# Filling the groove on Mediator subunit 11

The target is subunit 11 of Mediator, the large complex that helps carry signals from transcription factors to RNA polymerase II. This version comes from the yeast Lipomyces, and the sequence may cover only one domain.

The site poses a mixed chemical problem. It is built from target helices whose exposed faces offer many nonpolar side chains, among them F11, V14, L15, L21, L45, L49, F52 and L56. Small residues such as T18, A19 and A22 leave shallow spaces between them. Polar and charged groups are mixed in: N12, Q26, R23, E60, K64 and R67. A binder has to cover the greasy surface without burying charge in the wrong place, and still satisfy the polar groups around it.

Target sequence: MSDADKIKEAFNSVLVATAQLARNLQESASPNVYPPVLGEARVALDKSLKSFHTALDMTEITLKQARDTLQRDLNKLQKSKQQNSSAQPQPFTIDIE

The starting binder is a 92-residue minibinder made of three helices. Helix 1 runs along the target with M5, I8, L12 and L15. Helix 2 contributes V47, N51, I55 and F58, and helix 3 adds E77, F81, I84, V88 and L91.

Starting binder: SARDMRKIAEGLRALAREGDRTLRDLERLKREGGDAIGDEVDDAIRVLRSNRRNIHVFVDLLIAVAEAQESGDEAAEAEAFRKIADVVDALQ

Here is the predicted structure of the unmutated complex.
């Protein structure tokens, strides 16, 4: 699975979790909710809140991993494109040739 | 509550800032590396741009929900939730 695919999947998961969380917050605040449905709404709210935070955390990790991978690819490309003057990796810095 | 909707929007804004940092780095890489960078960078840029647009749409809709809740406008609240559902469906 490519880094782009991982990023897309992670972001879509966050957006889906966001929509469910917002809906569950609305339902748990409704004055017309029958008491047994209110208990189910509280359980769904708790699940959706956890899912939202988990999805945010996983997406941050995915972004960091993607940046690291692409930085390594840049370093390899920069070394092969121009004479390597040092062993230092440089984040997103390319000497103009 | 409106407060809760605004807190969710803040979480999405923070995610957007992380994505923007990555996107800016990739755009610089593509500009400076040209064709040698390859298609994976192009795909990641396309995905991050789409993510940025989607997050901002969601943030605007969550703020619209919050404003409707604060004013007691149930029709506006229902419309904003309907739009959120539409955007989620488009993501498949």

Everything here is computed: nobody has measured these structures or tested any variant for binding. Each variant is compared with the parent sequence, meaning the best design up to that point.

## L12K

Per the model, L12K probably lowers affinity for the target, and by a wide margin. L12 sits mid-helix 1, where its nonpolar side chain rests against the target's T18. With lysine there, the model gives no reliable placement for the new side chain. A likely reason is charge: lysine brings a positive group into a largely nonpolar stretch. The parent sequence stays as it was.

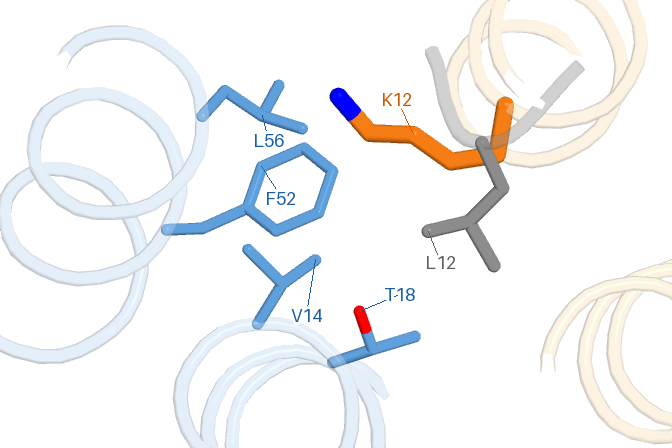
L12K, with the old side chain in gray, the new one in orange and target residues V14, T18, F52 and L56 in blue. Throughout, dashed lines are the polar contacts of just the one model drawn; the text goes by what most predictions agree on, which may be fewer bonds.

## N51Y

N51Y in the binder is expected to lower affinity for the target sharply. N51 is a helix 2 residue whose compact, polar side chain lies against the target's F11. The tyrosine cannot be placed with confidence, so its new contacts are unknown. Tyrosine is much larger than asparagine, and the space beside F11 may not accommodate it. The mutation is not kept.

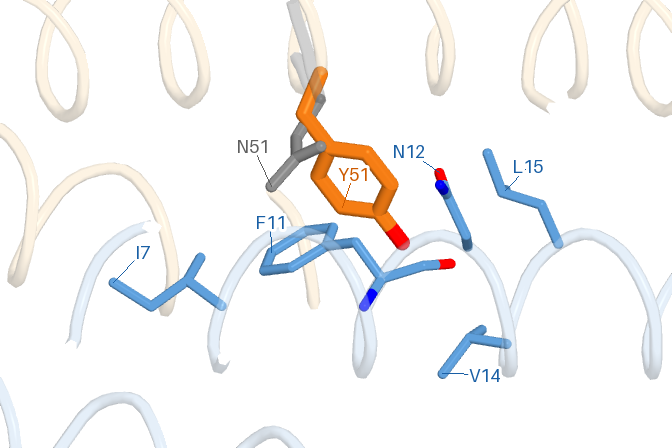
N51Y, shown with target residues I7, F11, N12, V14 and L15.

## N51L

The N51L variant's predicted grip on the target is looser than before, though the loss is smaller than with tyrosine. Leucine might look like a natural partner for F11, but once again the model does not settle on a placement. Leucine is close to asparagine in size, so bulk alone is a poor explanation for both results. What both replacements lack is asparagine's polar amide, which may be what this spot needs. N51 stays.

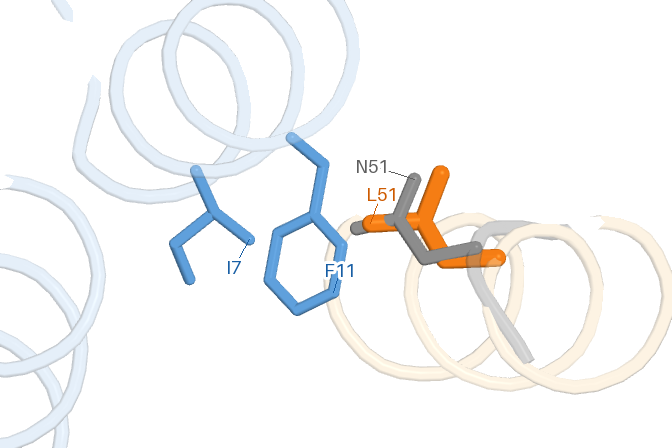
N51L, shown with target residues I7 and F11.

## F81L

The likely effect of F81L is that binding gets weaker, according to the model. F81, on helix 3, spreads across the target's A22, R23 and Q26. Leucine keeps only the contact with Q26. The variant also relieves a spot where the binder's E40 sits near the target's D3, two like charges, yet that does not rescue it. The smaller, non-aromatic side chain probably covers too little surface. The parent sequence keeps F81.

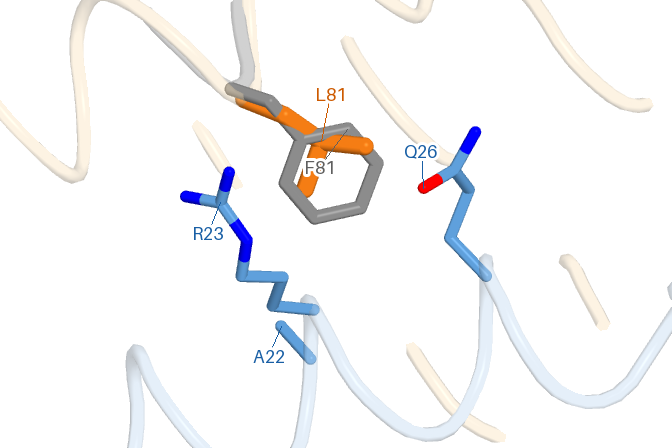
F81L, shown with target residues A22, R23 and Q26.

## R28F

Per the model, R28F probably does not alter affinity for the target. R28 is near the end of helix 1 and has no steady contact with the target. The phenylalanine that replaces it has none either. Swapping a charged side chain for an aromatic one is a drastic change, but here it seems to happen out of the target's reach. With no gain to carry forward, the parent sequence is unchanged.

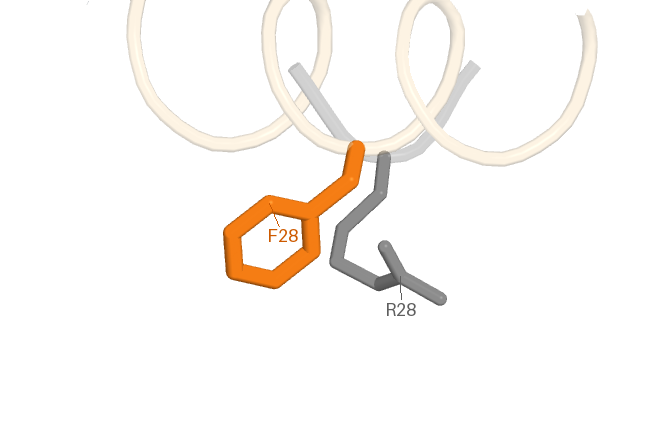
R28F, where no target residue is close enough to be drawn.

## I8L

I8L in the binder is expected to raise affinity for the target. Position 8 is in the first half of helix 1, where isoleucine rests against the target's L21. Leucine has the same number of atoms and is just as nonpolar, but it branches at a different point. In the model it settles against T18 and A22 instead. That shape may suit the small residues here better. I8L is carried forward into a new parent sequence.

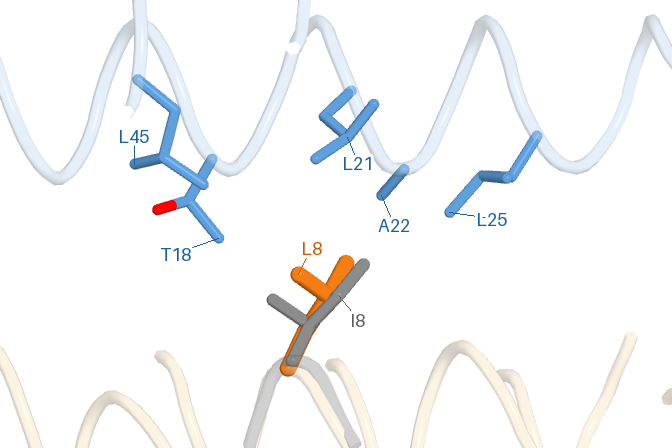
I8L, shown with target residues T18, L21, A22, L25 and L45.

## F81I

The F81I variant's modelled grip on the target is looser than before. This is helix 3's phenylalanine again, now tested in the I8L background. Isoleucine ends up much as leucine did, touching Q26 but no longer A22 or R23. The shared result suggests that a branched nonpolar side chain does not make up for the lost ring. F81 remains in place.

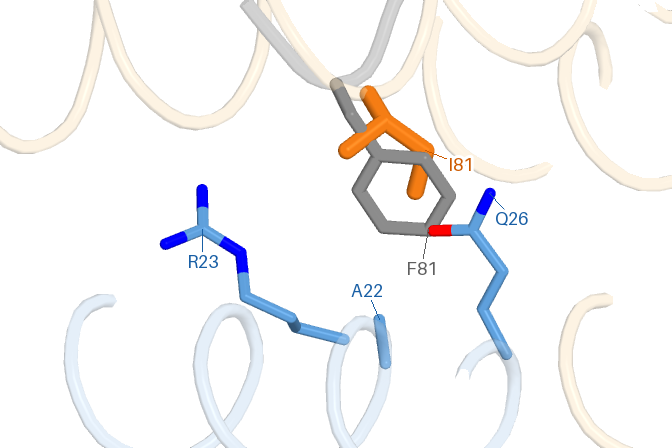
F81I, shown with target residues A22, R23 and Q26.

## L26M

The likely effect of L26M is that binding gets weaker, again as a prediction. L26 lies in the second half of helix 1, against the target's T59. Methionine keeps that contact and adds one with L63, so locally it looks like an improvement. Elsewhere, the binder's L48 loses its contact with the target's I7. Whether that accounts for the result is unclear, and the contacts at position 26 do not explain it. Leucine is retained.

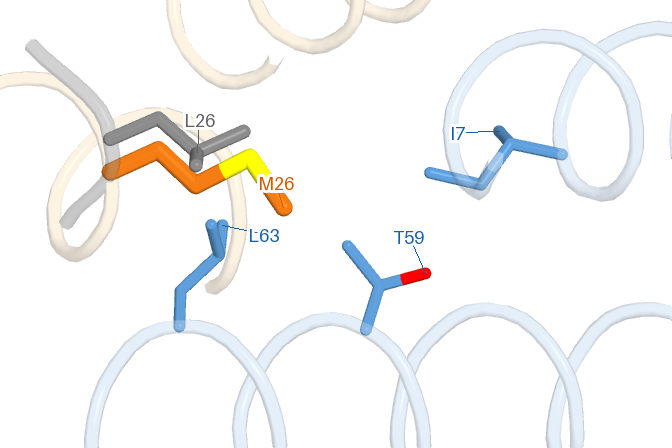
L26M, shown with target residues I7, T59 and L63.

## I55W

Per the model, I55W probably lowers affinity for the target by a large amount. I55 is on helix 2 and rests against F11, and tryptophan still does. The trouble appears on helix 1: L12 gains a contact with T18, but L15 loses F11 and V14, and L26 loses T59. Tryptophan is far larger than isoleucine, so it may be crowding its surroundings. The parent sequence keeps I55.

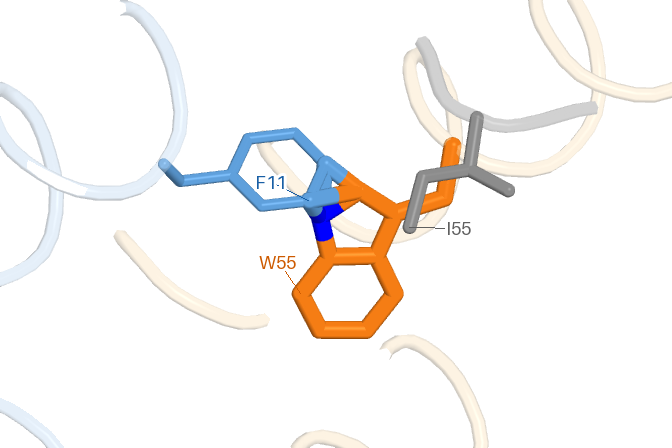
I55W, shown with target residue F11.

## L15A/G19N/Q69M

The triple mutation L15A/G19N/Q69M in the binder is expected to raise affinity for the target. L15 and G19 are on helix 1, and Q69 is near the end of helix 2.

L15 touches F11, V14, L49 and F52, and the alanine that replaces it makes only glancing contact with F11 and L56. The other two positions move the opposite way. G19 only grazes L56, while N19 lies against F11. Q69 hardly reaches Q26, while M69 rests firmly on it. Nearby, L8 adds L21, L12 regains T18 and E77 hydrogen-bonds to Q26, while L26 loses T59.

The new contacts may outweigh what L15 gives up, but the three changes came together, so none can be credited alone. All three join the parent sequence.

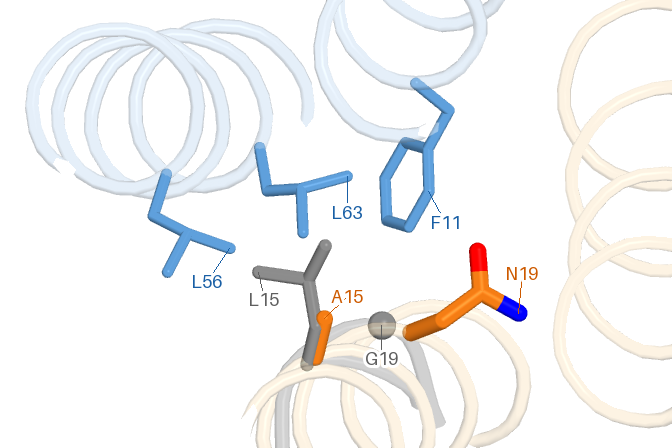
L15A and G19N, shown with target residues F11, L56 and L63.

## E67D

The E67D variant's predicted grip on the target is no tighter or looser than before. E67 is on helix 2 and has no steady contact with the target, and neither does the aspartate. Both carry a negative charge and differ only in length. The binder's R28 does pick up a hydrogen bond to the target's Q71, but the overall prediction hardly moves. The parent sequence stays the same.

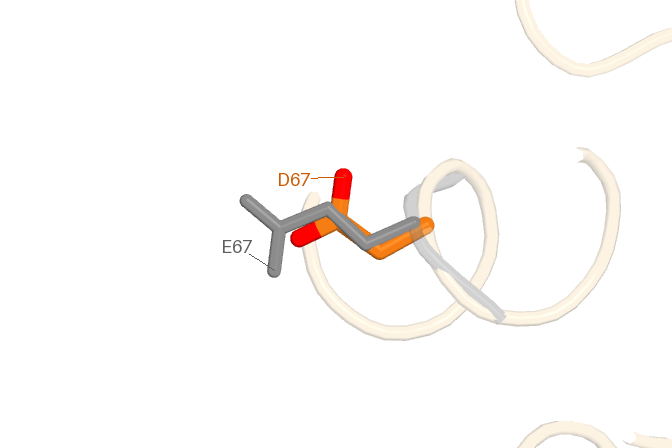
E67D, where no target residue is close enough to be drawn.

## L62A

The likely effect of L62A is that binding gets much weaker, in the model's estimate. L62, on helix 2, only brushes the target's T18 and A22, and alanine has no steady contact at all. So small a change at the interface does not explain so large a loss. The binder also adopts a different pose, which makes a contact-by-contact comparison unreliable. One possibility is that leucine's nonpolar bulk matters more to the binder's own shape than to the target. L62 is kept.

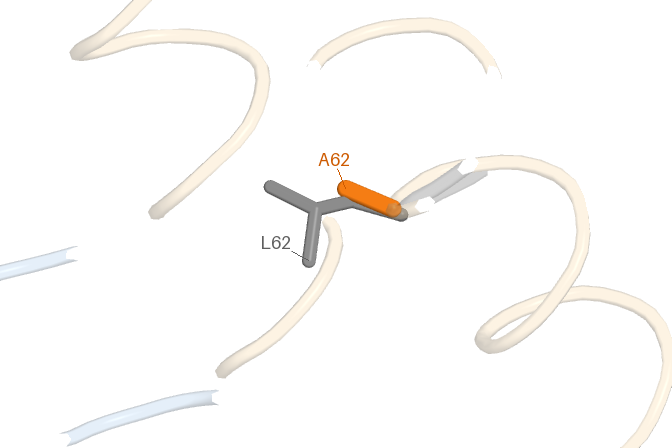
L62A, where no target residue is close enough to be drawn.

## F58Y

Per the model, F58Y probably lowers affinity for the target, and the drop is large. F58 is a helix 2 residue in contact with L15, T18 and A19. Tyrosine retains the first two and loses A19, while the binder's L12 lets go of the target's L15. The two side chains differ by a single hydroxyl, so the added polar group is the likely problem in this mostly nonpolar pocket. The parent sequence retains F58.

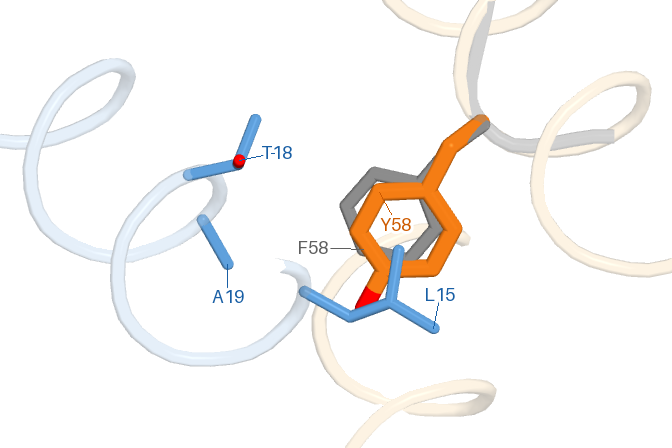
F58Y, shown with target residues L15, T18 and A19.

## L91R

L91R in the binder is expected to lower affinity for the target. L91 sits near the end of helix 3, against N12 and L15. Arginine holds both contacts and adds a hydrogen bond to N12, but the binder's L12 loses its contact with the target's L15. A charged side chain beside a leucine probably costs more than the new hydrogen bond returns. L91 stays.

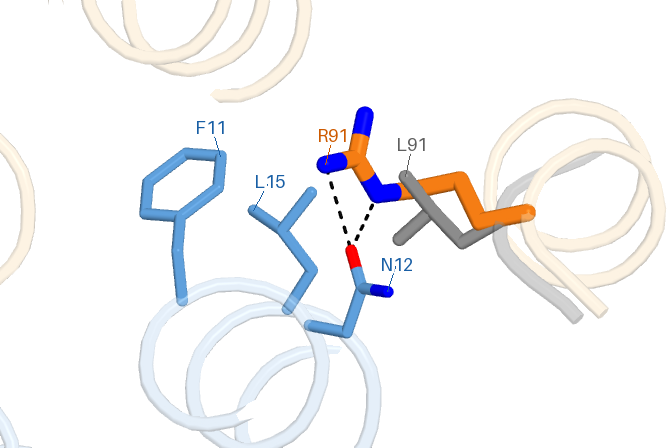
L91R, shown with target residues F11, N12 and L15.

## E77D

The E77D variant's grip on the target is far looser than before, by prediction. E77 is on helix 3, where it hydrogen-bonds to the target's Q26. Aspartate has the same charge but is shorter, and the model cannot place it reliably. The shorter side chain may simply fail to reach Q26. Glutamate is kept.

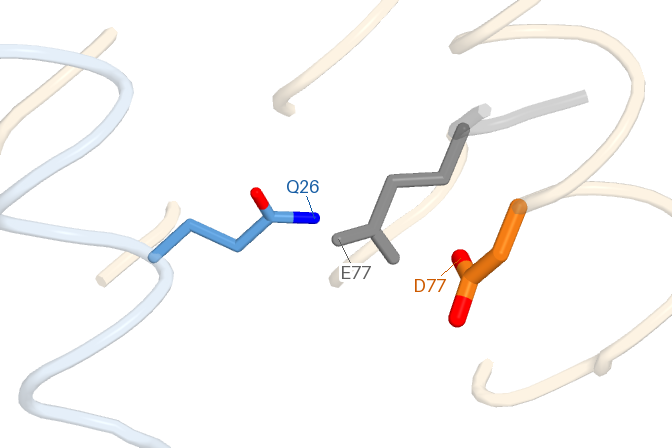
E77D, shown with target residue Q26.

## V47F

The likely effect of V47F is that binding gets weaker, as modelled. V47 is on helix 2, against A4, I7 and K8. Phenylalanine trades A4 for F11, and its neighbors gain too: R28 hydrogen-bonds to Q71, E40 reaches S2 and A44 takes up the contact with A4. On contacts alone this should be an improvement, so they do not explain the result. The extra bulk may carry a cost that they do not show. V47 remains.

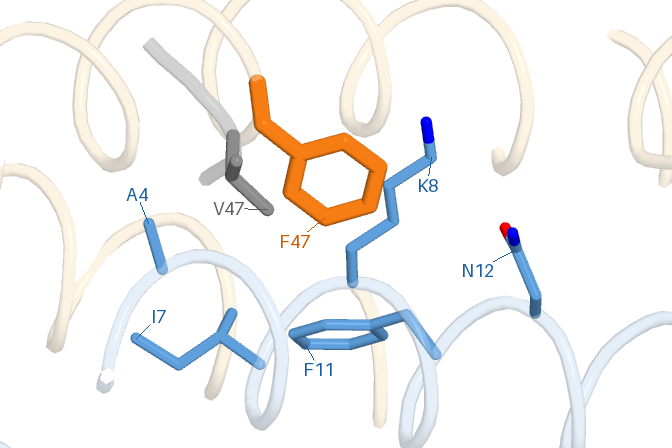
V47F, shown with target residues A4, I7, K8, F11 and N12.

## F81V

Per the model, F81V probably lowers affinity for the target. In the current parent sequence, F81 lies against A22 and Q26. Valine, smaller still than leucine or isoleucine, merely grazes Q26. The binder's V88 gains V16, but L12 loses L15. As with the two earlier replacements, the missing aromatic bulk is the simplest explanation. F81 stays.

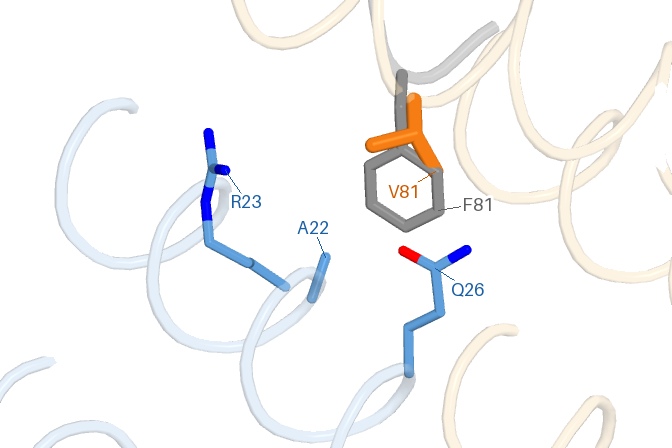
F81V, shown with target residues A22, R23 and Q26.

## D25R

D25R in the binder is expected to raise affinity for the target. D25 is on helix 1, where it forms a salt bridge with the target's R67. Arginine reverses the charge and pairs with E60 instead. One salt bridge replaces another, so that swap alone does not explain the gain. The new nonpolar contacts nearby may help: L29 now lies along K64, and I37 along R67. D25R is carried forward.

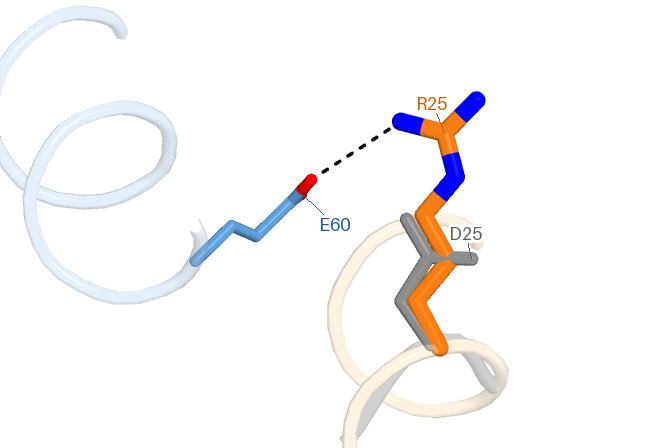
D25R, shown with target residue E60.

## The final design

The best design overall combines I8L, L15A, G19N, Q69M and D25R. It is predicted to bind far better than the starting binder, through an interface the model places with confidence.

Final binder: SARDMRKLAEGLRAAARENDRTLRRLERLKREGGDAIGDEVDDAIRVLRSNRRNIHVFVDLLIAVAEAMESGDEAAEAEAFRKIADVVDALQ

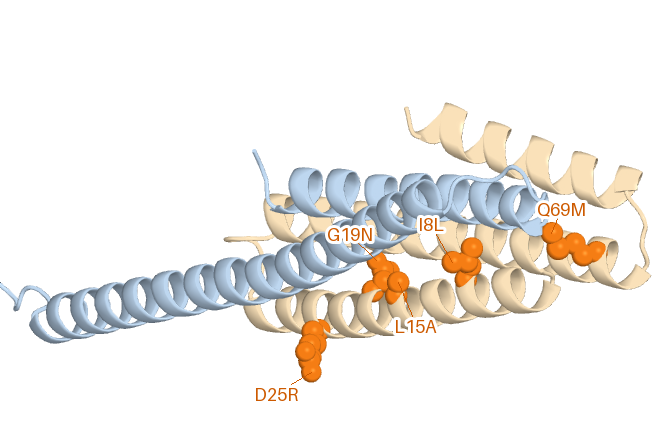
The whole final complex, with the target in pale blue, the binder in pale orange and the side chains that differ from the start as orange spheres.

## What this target wants from a binder

The predictions favor a nonpolar core with a few well-chosen polar contacts. On helix 1, position 12 should be nonpolar, since lysine costs a great deal there. Position 8 favors leucine over isoleucine, close to T18, L21 and A22. On helix 2, F58 should stay a plain phenylalanine against L15, T18 and A19. On helix 3, L91 is better nonpolar than charged, even when the charge brings a hydrogen bond.

Size matters as much as greasiness. Position 81 wants an aromatic ring over A22, R23 and Q26, as leucine, isoleucine and valine all fall short. Positions 47 and 55 favor valine and isoleucine over larger aromatics. L26 and L62 are also best left alone, although their contacts do not fully show why.

The polar positions are specific. N51 beside F11 outperforms both tyrosine and leucine, and E77 appears to need its full length to hold Q26. At position 25, arginine facing E60 is favored over aspartate facing R67.

Alanine at 15, asparagine at 19 and methionine at 69 work as a set, and their separate contributions remain unknown. Positions 28 and 67, which lack steady contact with the target, tolerate the one change tried at each but offer no gain. What to avoid, then, is charge in the nonpolar core, extra bulk on helix 2, and the assumption that more contacts always mean stronger predicted binding.